The target was a DUF2249 domain-containing protein.

Target sequence: MPHFPENPLANMAFDPSAIDRTIDLDEPDETAALAQVERLIAEAPPGQCLLLRFPPATGDGRETLFQPLGRFLLEARRAGRIARCLPAADGAGYVIALPASSESD

Starting binder: QSELEEFLAKPETEEEAVAFIQGYFINKKRYLLAQGKKEEAEARLKELITELEKLMEKHPDKFSEEAKEEVLRRMEYIARQ

Computed backbone of the complex, before any changes:
């Protein structure tokens, strides 16, 4: 009888061997990057675990994707489109898990 | 209202909220350092710590006292580095 098998502890909660795909979000435009993530969520197999990485801060005055992507992913989880989201330990990405299939007919 | 409050309040568990808060601070620091604003970065992160304290008081059931102390200690350390 499993008790939450994954511990939701802070940034150390993901297991690198559990990541099915690592995606580098190389789009500099926030809108384009979020569209890419939306497509990944729509196309990924049920239960798949993705590591989404975003570019580091640069000196050009632009913030990283941490804030907009985090807001998007928390909303996606609330809507049931993903099952989990957690910032990567190094602060430069997110781990997400797609929901298990719930379709019955 | 702020993104810090969203990241504190919207995660389901204490541990998830801590992860989002820590990521927020790390990314804010990296942003300011990338702009060459090392001294300003420390002052700005200390202001964020004050805001974080207020937000944790606004959400008193979100964190155990032990977790509050540990989170504040981590953010203070990040601010000084």
């Amino acid at each position: 009888m499993p008790h939450f098998p994954e511990n939701p502890l802070a940034n150390m909660a993901f297991d690198p061997s559990a990541i099915d795909r690592t995606i580098d979000l190389d789009e500099p435009d926030e809108t384009a990057a979020l569209a890419q993530v939306e497509r990944l969520i729509a196309e990924a197999p049920p239960g798949q675990c993705l590591l989404l990485r975003f570019p580091p801060a640069t000196g050009d005055g632009r913030e990283t994707l941490f804030q907009p992507l985090g807001r998007f992913l928390l909303e996606a989880r609330r809507a049931g489109r993903i099952a989990r989201c957690l910032p990567a330990a190094d602060g430069a990405g997110y781990v997400i898990a797609l929901p298990a299939s719930s379709e019955s007919d | 209202q702020s993104e810090l409050e969203e990241f504190l309040a919207k995660p389901e568990t204490e541990e998830e909220a801590v992860a989002f808060i820590q990521g927020y601070f790390i990314n804010k620091k990296r942003y300011l350092l990338a702009q060459g604003k090392k001294e300003e970065a420390e002052a700005r992160l200390k202001e964020l710590i004050t805001e974080l304290e207020k937000l944790m008081e606004k959400h008193p059931d979100k964190f155990s006292e032990e977790a509050k102390e540990e989170v504040l200690r981590r953010m203070e350390y990040i601010a000084r580095q």

Every structure, gain, loss and unchanged result described here was computed rather than measured.

The first variant carried Ala19→Gly + Tyr24→Phe in binder helix 2, where the alanine had rested on target Pro87 and the tyrosine on target Gln67. It scored above the starting binder and became the parent sequence. Gly19 only grazed the target, while Phe24 lay against target Phe66, plausibly a good partner for a ring without a hydroxyl.

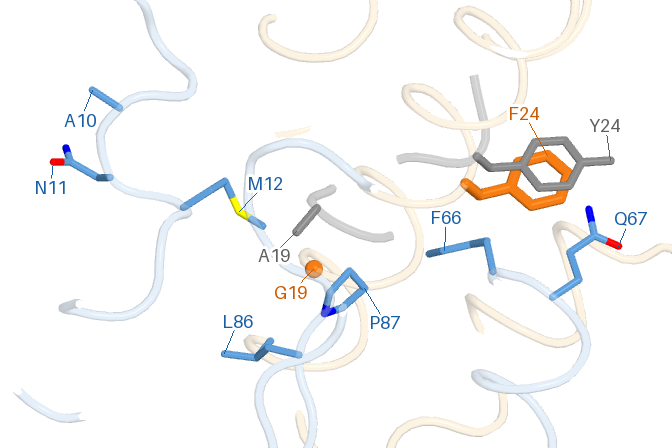
Ala19→Gly + Tyr24→Phe near target Phe66, Gln67 and Pro87, with old side chains gray, new ones orange and target residues blue. Each close-up shows one of several predicted models, with close polar atoms joined by dashes; the text follows the consensus of the predictions, so the two can differ.

Phe7→Tyr + Arg74→Trp altered a helix 1 ring touching target Phe66, Gln67, Gly70 and Leu74, and a helix 4 arginine on target Pro8 and Leu9. The modelled interface deteriorated sharply. Trp74 found contacts around target Pro8, but Tyr7 retained only Phe66, suggesting that its hydroxyl suited this largely nonpolar patch poorly.

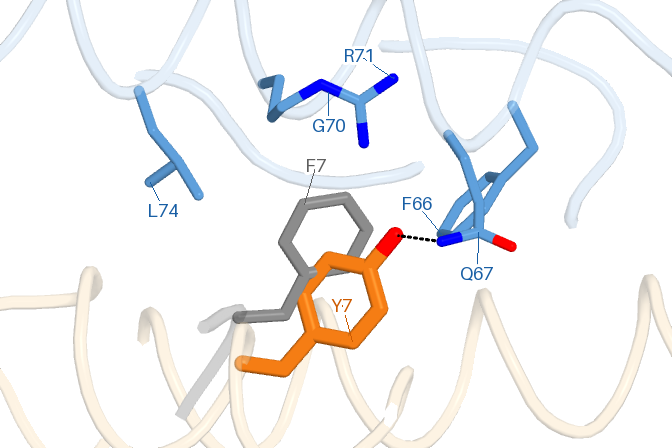
Phe7→Tyr beside target Phe66, Gly70 and Leu74.

Next came Glu16→Val + Gly23→Ser + Ile26→Val + Arg80→Glu. Of the old residues, only Glu16 in helix 2 was well engaged, through a salt bridge to target Arg77 and contacts with Cys85 and Leu86. The variant scored far below the parent sequence. Val16 made no lasting contact, and Ser23 pressed against target Phe66 and Pro87. The lost charge pair or the hydroxyl among nonpolar groups may have been responsible.

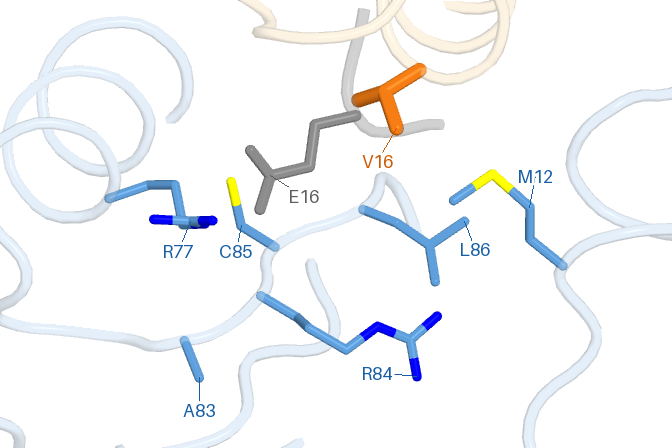
Glu16→Val near target Arg77, Cys85 and Leu86.

Asn27→Val + Ala34→Thr lay farther along helix 2. The asparagine had touched target Phe66 and hydrogen-bonded to the Gly91 backbone, and the alanine had met target Ala57 and Thr58. These swaps were expected to reduce affinity. Thr34 gained a bond to the target backbone, but Val27 could not keep the asparagine's, and binder Tyr31 lost its own. Two β-branched residues may also have strained the helix.

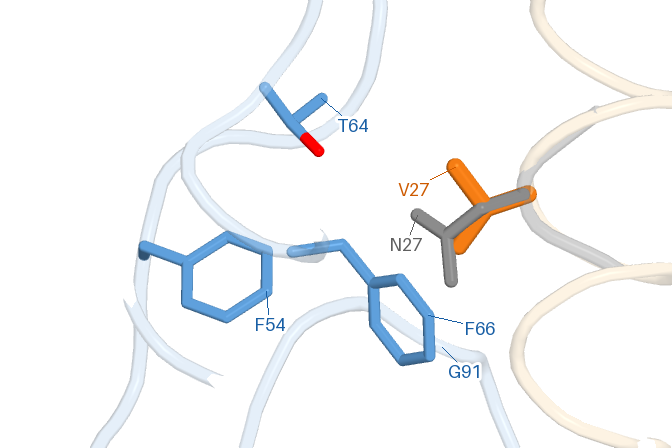
Asn27→Val beside target Phe66 and Gly91.

In Arg30→Ala + Tyr77→Arg, the original helix 2 arginine had bonded to the backbone of target Asp90, and the helix 4 tyrosine had leaned on target Pro8. The modelled interface held about level, and the parent sequence stayed. Both contacts disappeared, perhaps offset by new ones, including a hydrogen bond from binder Asn27 to target Thr64.

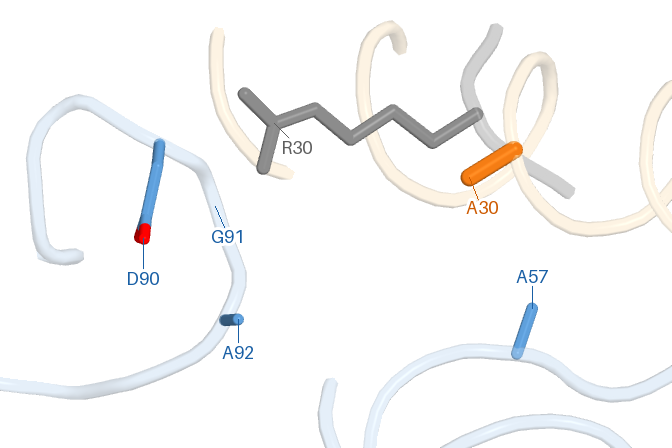
Arg30→Ala near target Ala57 and Asp90.

Glu16→Phe + Phe20→Tyr replaced a partner of target Arg77 and a helix 2 ring nestled among target Gly70, Leu74, Cys85, Pro87 and Tyr94. This pair scored far below the parent sequence. Phe16 took over much of that hydrophobic patch, Tyr20 shifted to target Phe66, and binder Phe7 lost Phe66. The rings appeared to compete for the same surface, and a salt bridge was sacrificed as well.

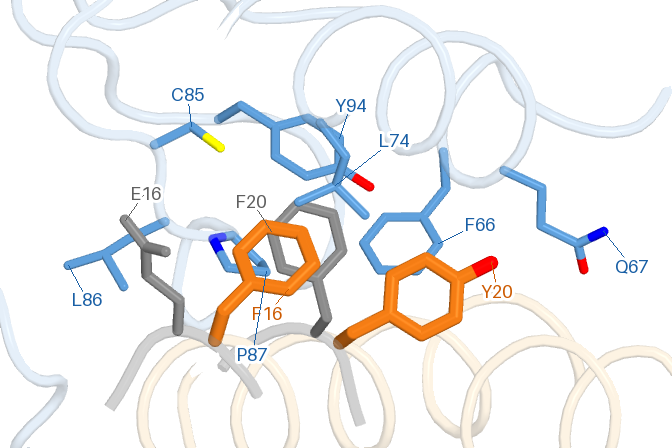
Glu16→Phe + Phe20→Tyr with target Phe66, Leu74, Pro87 and Tyr94.

In helix 1, Glu3→Lys + Glu6→Ala exchanged acids that had, respectively, hydrogen-bonded to target Gln67 and paired with target Arg71. The modelled interface deteriorated. Neither replacement held on to the target, and binder Phe7 slipped off target Gly70 and Leu74. Making this helix more positive near an arginine was probably unfavorable.

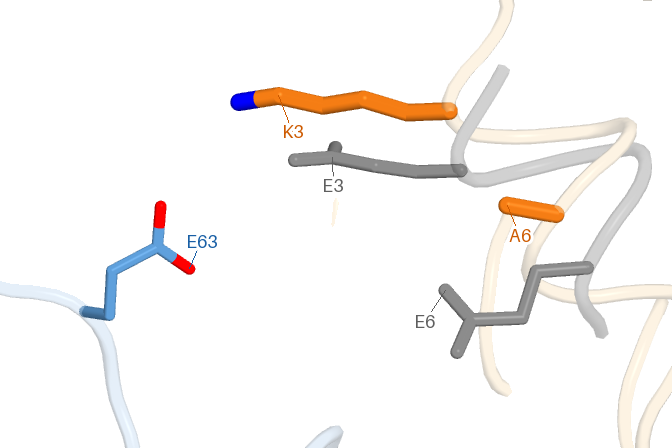
Glu3→Lys + Glu6→Ala with target Glu63, the old binder overlaid on the new pose.

Glu3→Gly + Pro11→Val changed the same partner of target Gln67, along with a loop proline on target Leu74. The combination was expected to enhance affinity and became the parent sequence. Gly3 only brushed Gln67 and Val11 kept Leu74, while binder Lys10 now engaged target Leu74, Glu75 and Arg78. Removing the proline may have let the neighboring backbone settle closer.

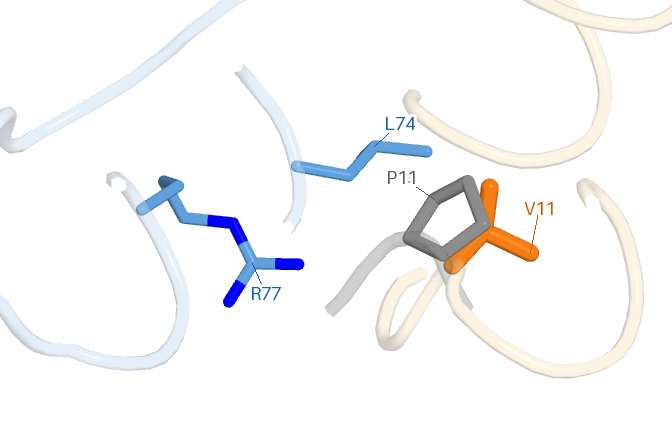
Pro11→Val beside target Leu74 and Arg77.

Phe7→Ile + Glu12→Asp + Phe20→Tyr + Phe24→His involved three rings covering the target surface around Phe66 and Leu74, plus a loop acid paired with target Arg77 and Arg78. It scored below the parent sequence. Asp12 kept both salt bridges and Tyr20 bonded to the backbone of target Gly70, but Ile7 and His24 both lost target Phe66. Thinner nonpolar packing likely outweighed the added hydrogen bonding.

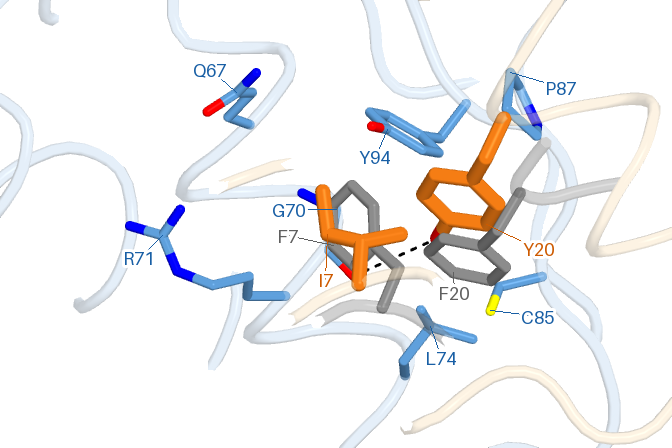
Phe7→Ile + Phe20→Tyr among target Gly70, Leu74 and Tyr94.

Glu6→Ala + Lys10→Gln + Glu12→Leu + Phe20→Leu replaced the charged partners of target Arg71, Glu75, Arg77 and Arg78, together with the ring in the hydrophobic patch. The swaps were expected to reduce affinity greatly. Those salt bridges vanished, and Leu20 fell short of target Gly70 and Cys85. Either loss could have contributed.

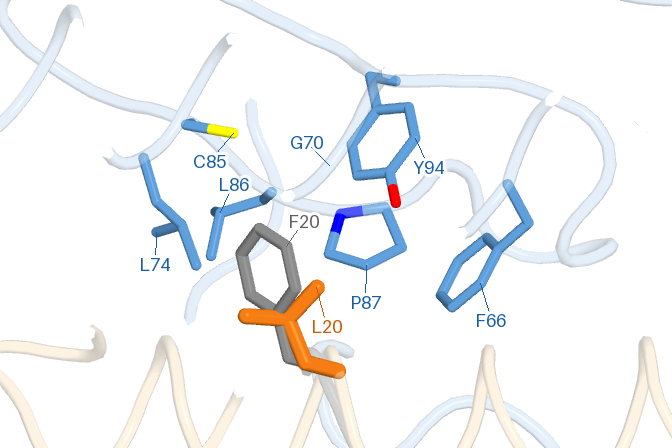
Phe20→Leu among target Gly70, Leu74, Cys85 and Pro87.

Glu12→Asp + Lys46→Leu shortened the loop acid facing target Arg77 and Arg78 and changed a helix 3 lysine with no lasting target contact. The variant scored about even with the parent sequence and was not adopted. Leu46 stayed clear of the target and Asp12 preserved both salt bridges, so charge seemed to matter more than length there.

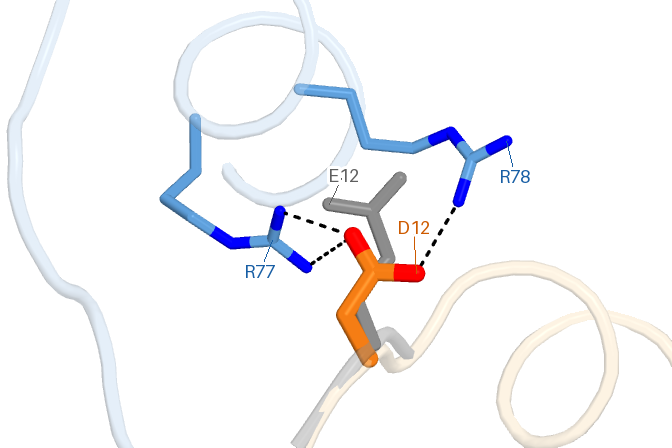
Glu12→Asp with target Arg77 and Arg78.

Phe20→Ile + Asn27→Trp + Tyr31→Arg + Glu70→Phe changed the central ring, two helix 2 residues bonded to the backbone of target Gly91 and Gly61, and a helix 4 acid grazing target Pro8. The modelled interface deteriorated markedly. Trp27, Arg31 and Phe70 all found partners, but both backbone bonds were gone and Ile20 reached only target Leu74 and Pro87. The new contacts apparently could not compensate.

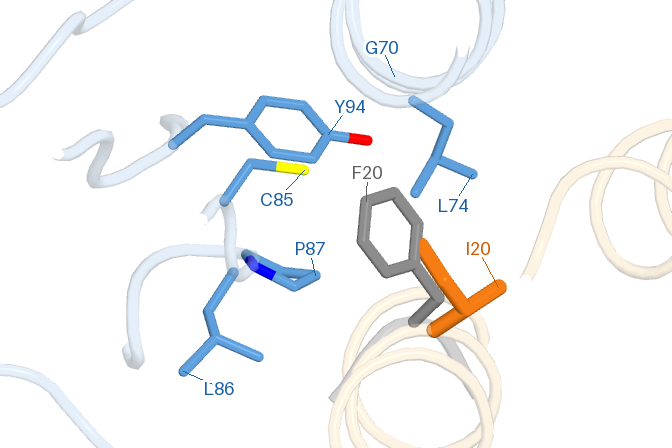
Phe20→Ile near target Leu74, Pro87 and Tyr94.

Before Lys28→Asn + Ile78→Phe, the helix 2 lysine had only skimmed target Glu63, and the helix 4 isoleucine had no regular target partner. This variant scored far below the parent sequence. Phe78 reached target Pro8, while binder Phe20, Phe24 and Tyr31 each lost a contact. Helix 2 may have shifted, though the contacts hardly explained so large a drop.

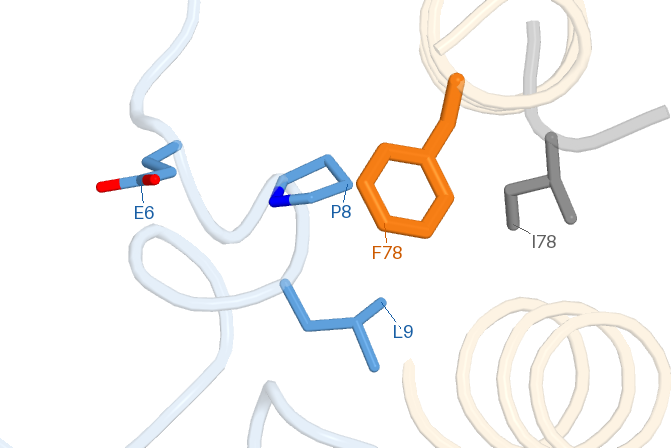
Ile78→Phe near target Pro8 and Leu9.

Arg74→Glu + Tyr77→Arg concerned helix 4, where the arginine had touched target Leu9 and the tyrosine had brushed target Glu6. Predicted affinity was essentially unchanged, and the parent sequence was retained. Glu74 made only glancing contact and binder Arg77 none that lasted, suggesting that these positions contributed little.

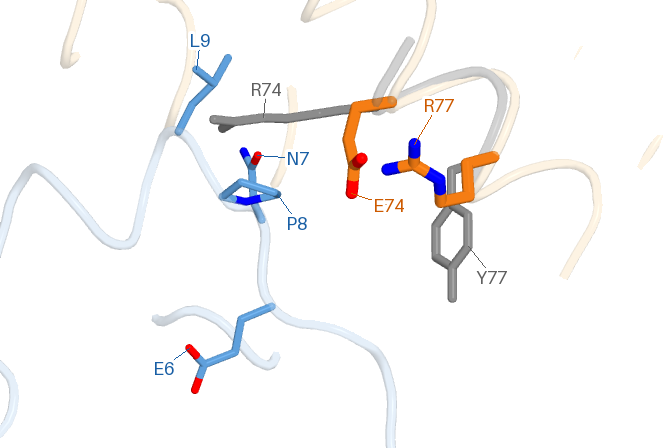
Arg74→Glu + Tyr77→Arg near target Glu6, Pro8 and Leu9.

Lys10→Leu + Glu12→Asp + Ile26→Ala + Gln35→Asn spanned the interface. The lysine had paired with target Glu75 and the glutamate with target Arg77 and Arg78, while the two helix 2 residues had merely grazed target loops. The modelled interface improved, making this the parent sequence. Leu10 lay against target Arg71 and Leu74, Ala26 met target Asp90, and Asn35 hydrogen-bonded to the backbone of target Thr58 and Gly61. Since Asp12 had appeared in a neutral variant, the gain more likely arose among the other swaps.

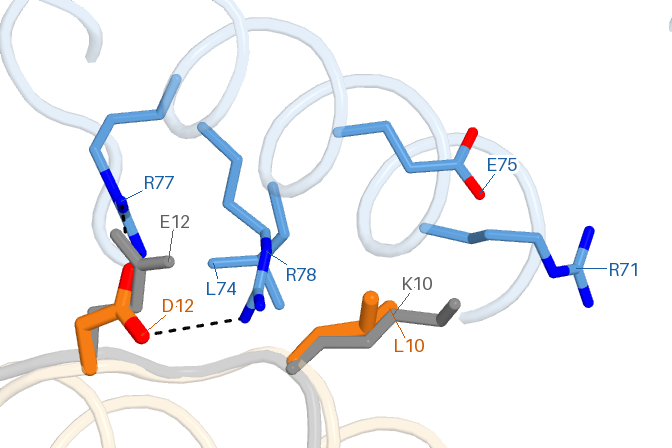
Lys10→Leu + Glu12→Asp along target Arg71, Leu74, Glu75, Arg77 and Arg78.

Phe20→Leu + Lys28→Gln replaced the ring between target Leu74, Pro87 and Tyr94 and the lysine near target Glu63. The pair was expected to reduce affinity substantially and was not kept. Leu20 touched only target Phe66, Gln28 had no stable partner, and helix 1 lost its hydrogen bonds to target Gln67. Vacating the hydrophobic patch was the likeliest cause, although losing Lys28 may also have mattered.

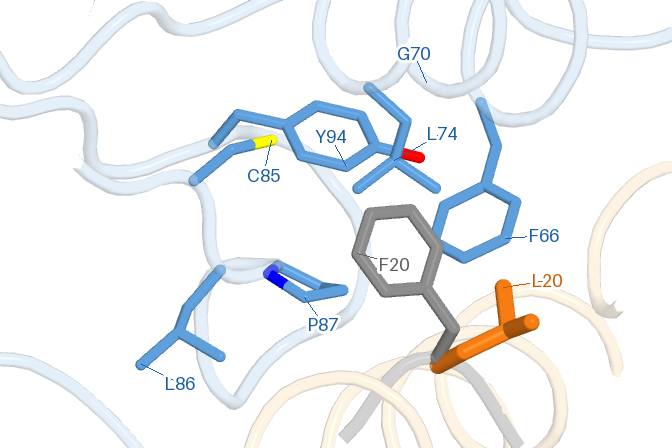
Phe20→Leu with target Phe66, Leu74, Pro87 and Tyr94.

The best design combined Glu3→Gly + Lys10→Leu + Pro11→Val + Glu12→Asp + Ala19→Gly + Tyr24→Phe + Ile26→Ala + Gln35→Asn. It scored far above the starting binder, and its interface was predicted with confidence.

Final binder: QSGLEEFLALVDTEEEAVGFIQGFFANKKRYLLANGKKEEAEARLKELITELEKLMEKHPDKFSEEAKEEVLRRMEYIARQ

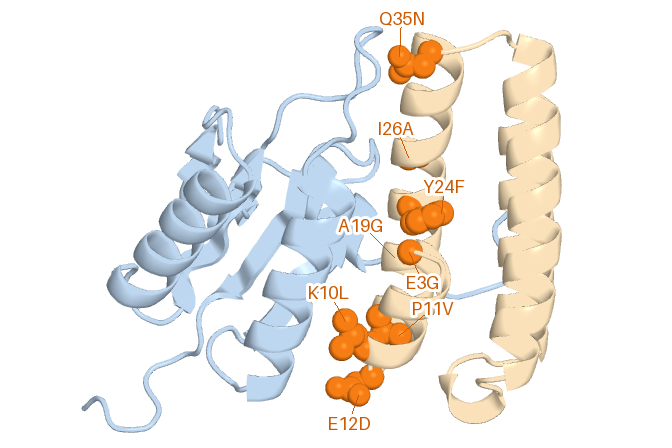
The final complex, with the target pale blue, the binder pale orange and side chains that differ from the start as orange spheres.

Overall, the predictions favored phenylalanines at binder positions 7, 20 and 24, covering the target's nonpolar surface of Phe66, Leu74, Pro87 and Tyr94, with aliphatic side chains at 10 and 11 alongside. They favored acids at binder positions 6, 12 and 16, facing target Arg71, Arg77 and Arg78, with either Asp or Glu serving at 12. Binder Asn27, Tyr31 and Asn35 supplied hydrogen bonds to a target loop, whereas binder positions 30 and 77 appeared tolerant. Because swaps always came in groups, individual effects remained inferences. The predictions argued most consistently against making binder Phe20 smaller or more polar, and also against replacing Phe7 or Asn27, neutralizing those acids, or removing Lys28 despite its faint contact.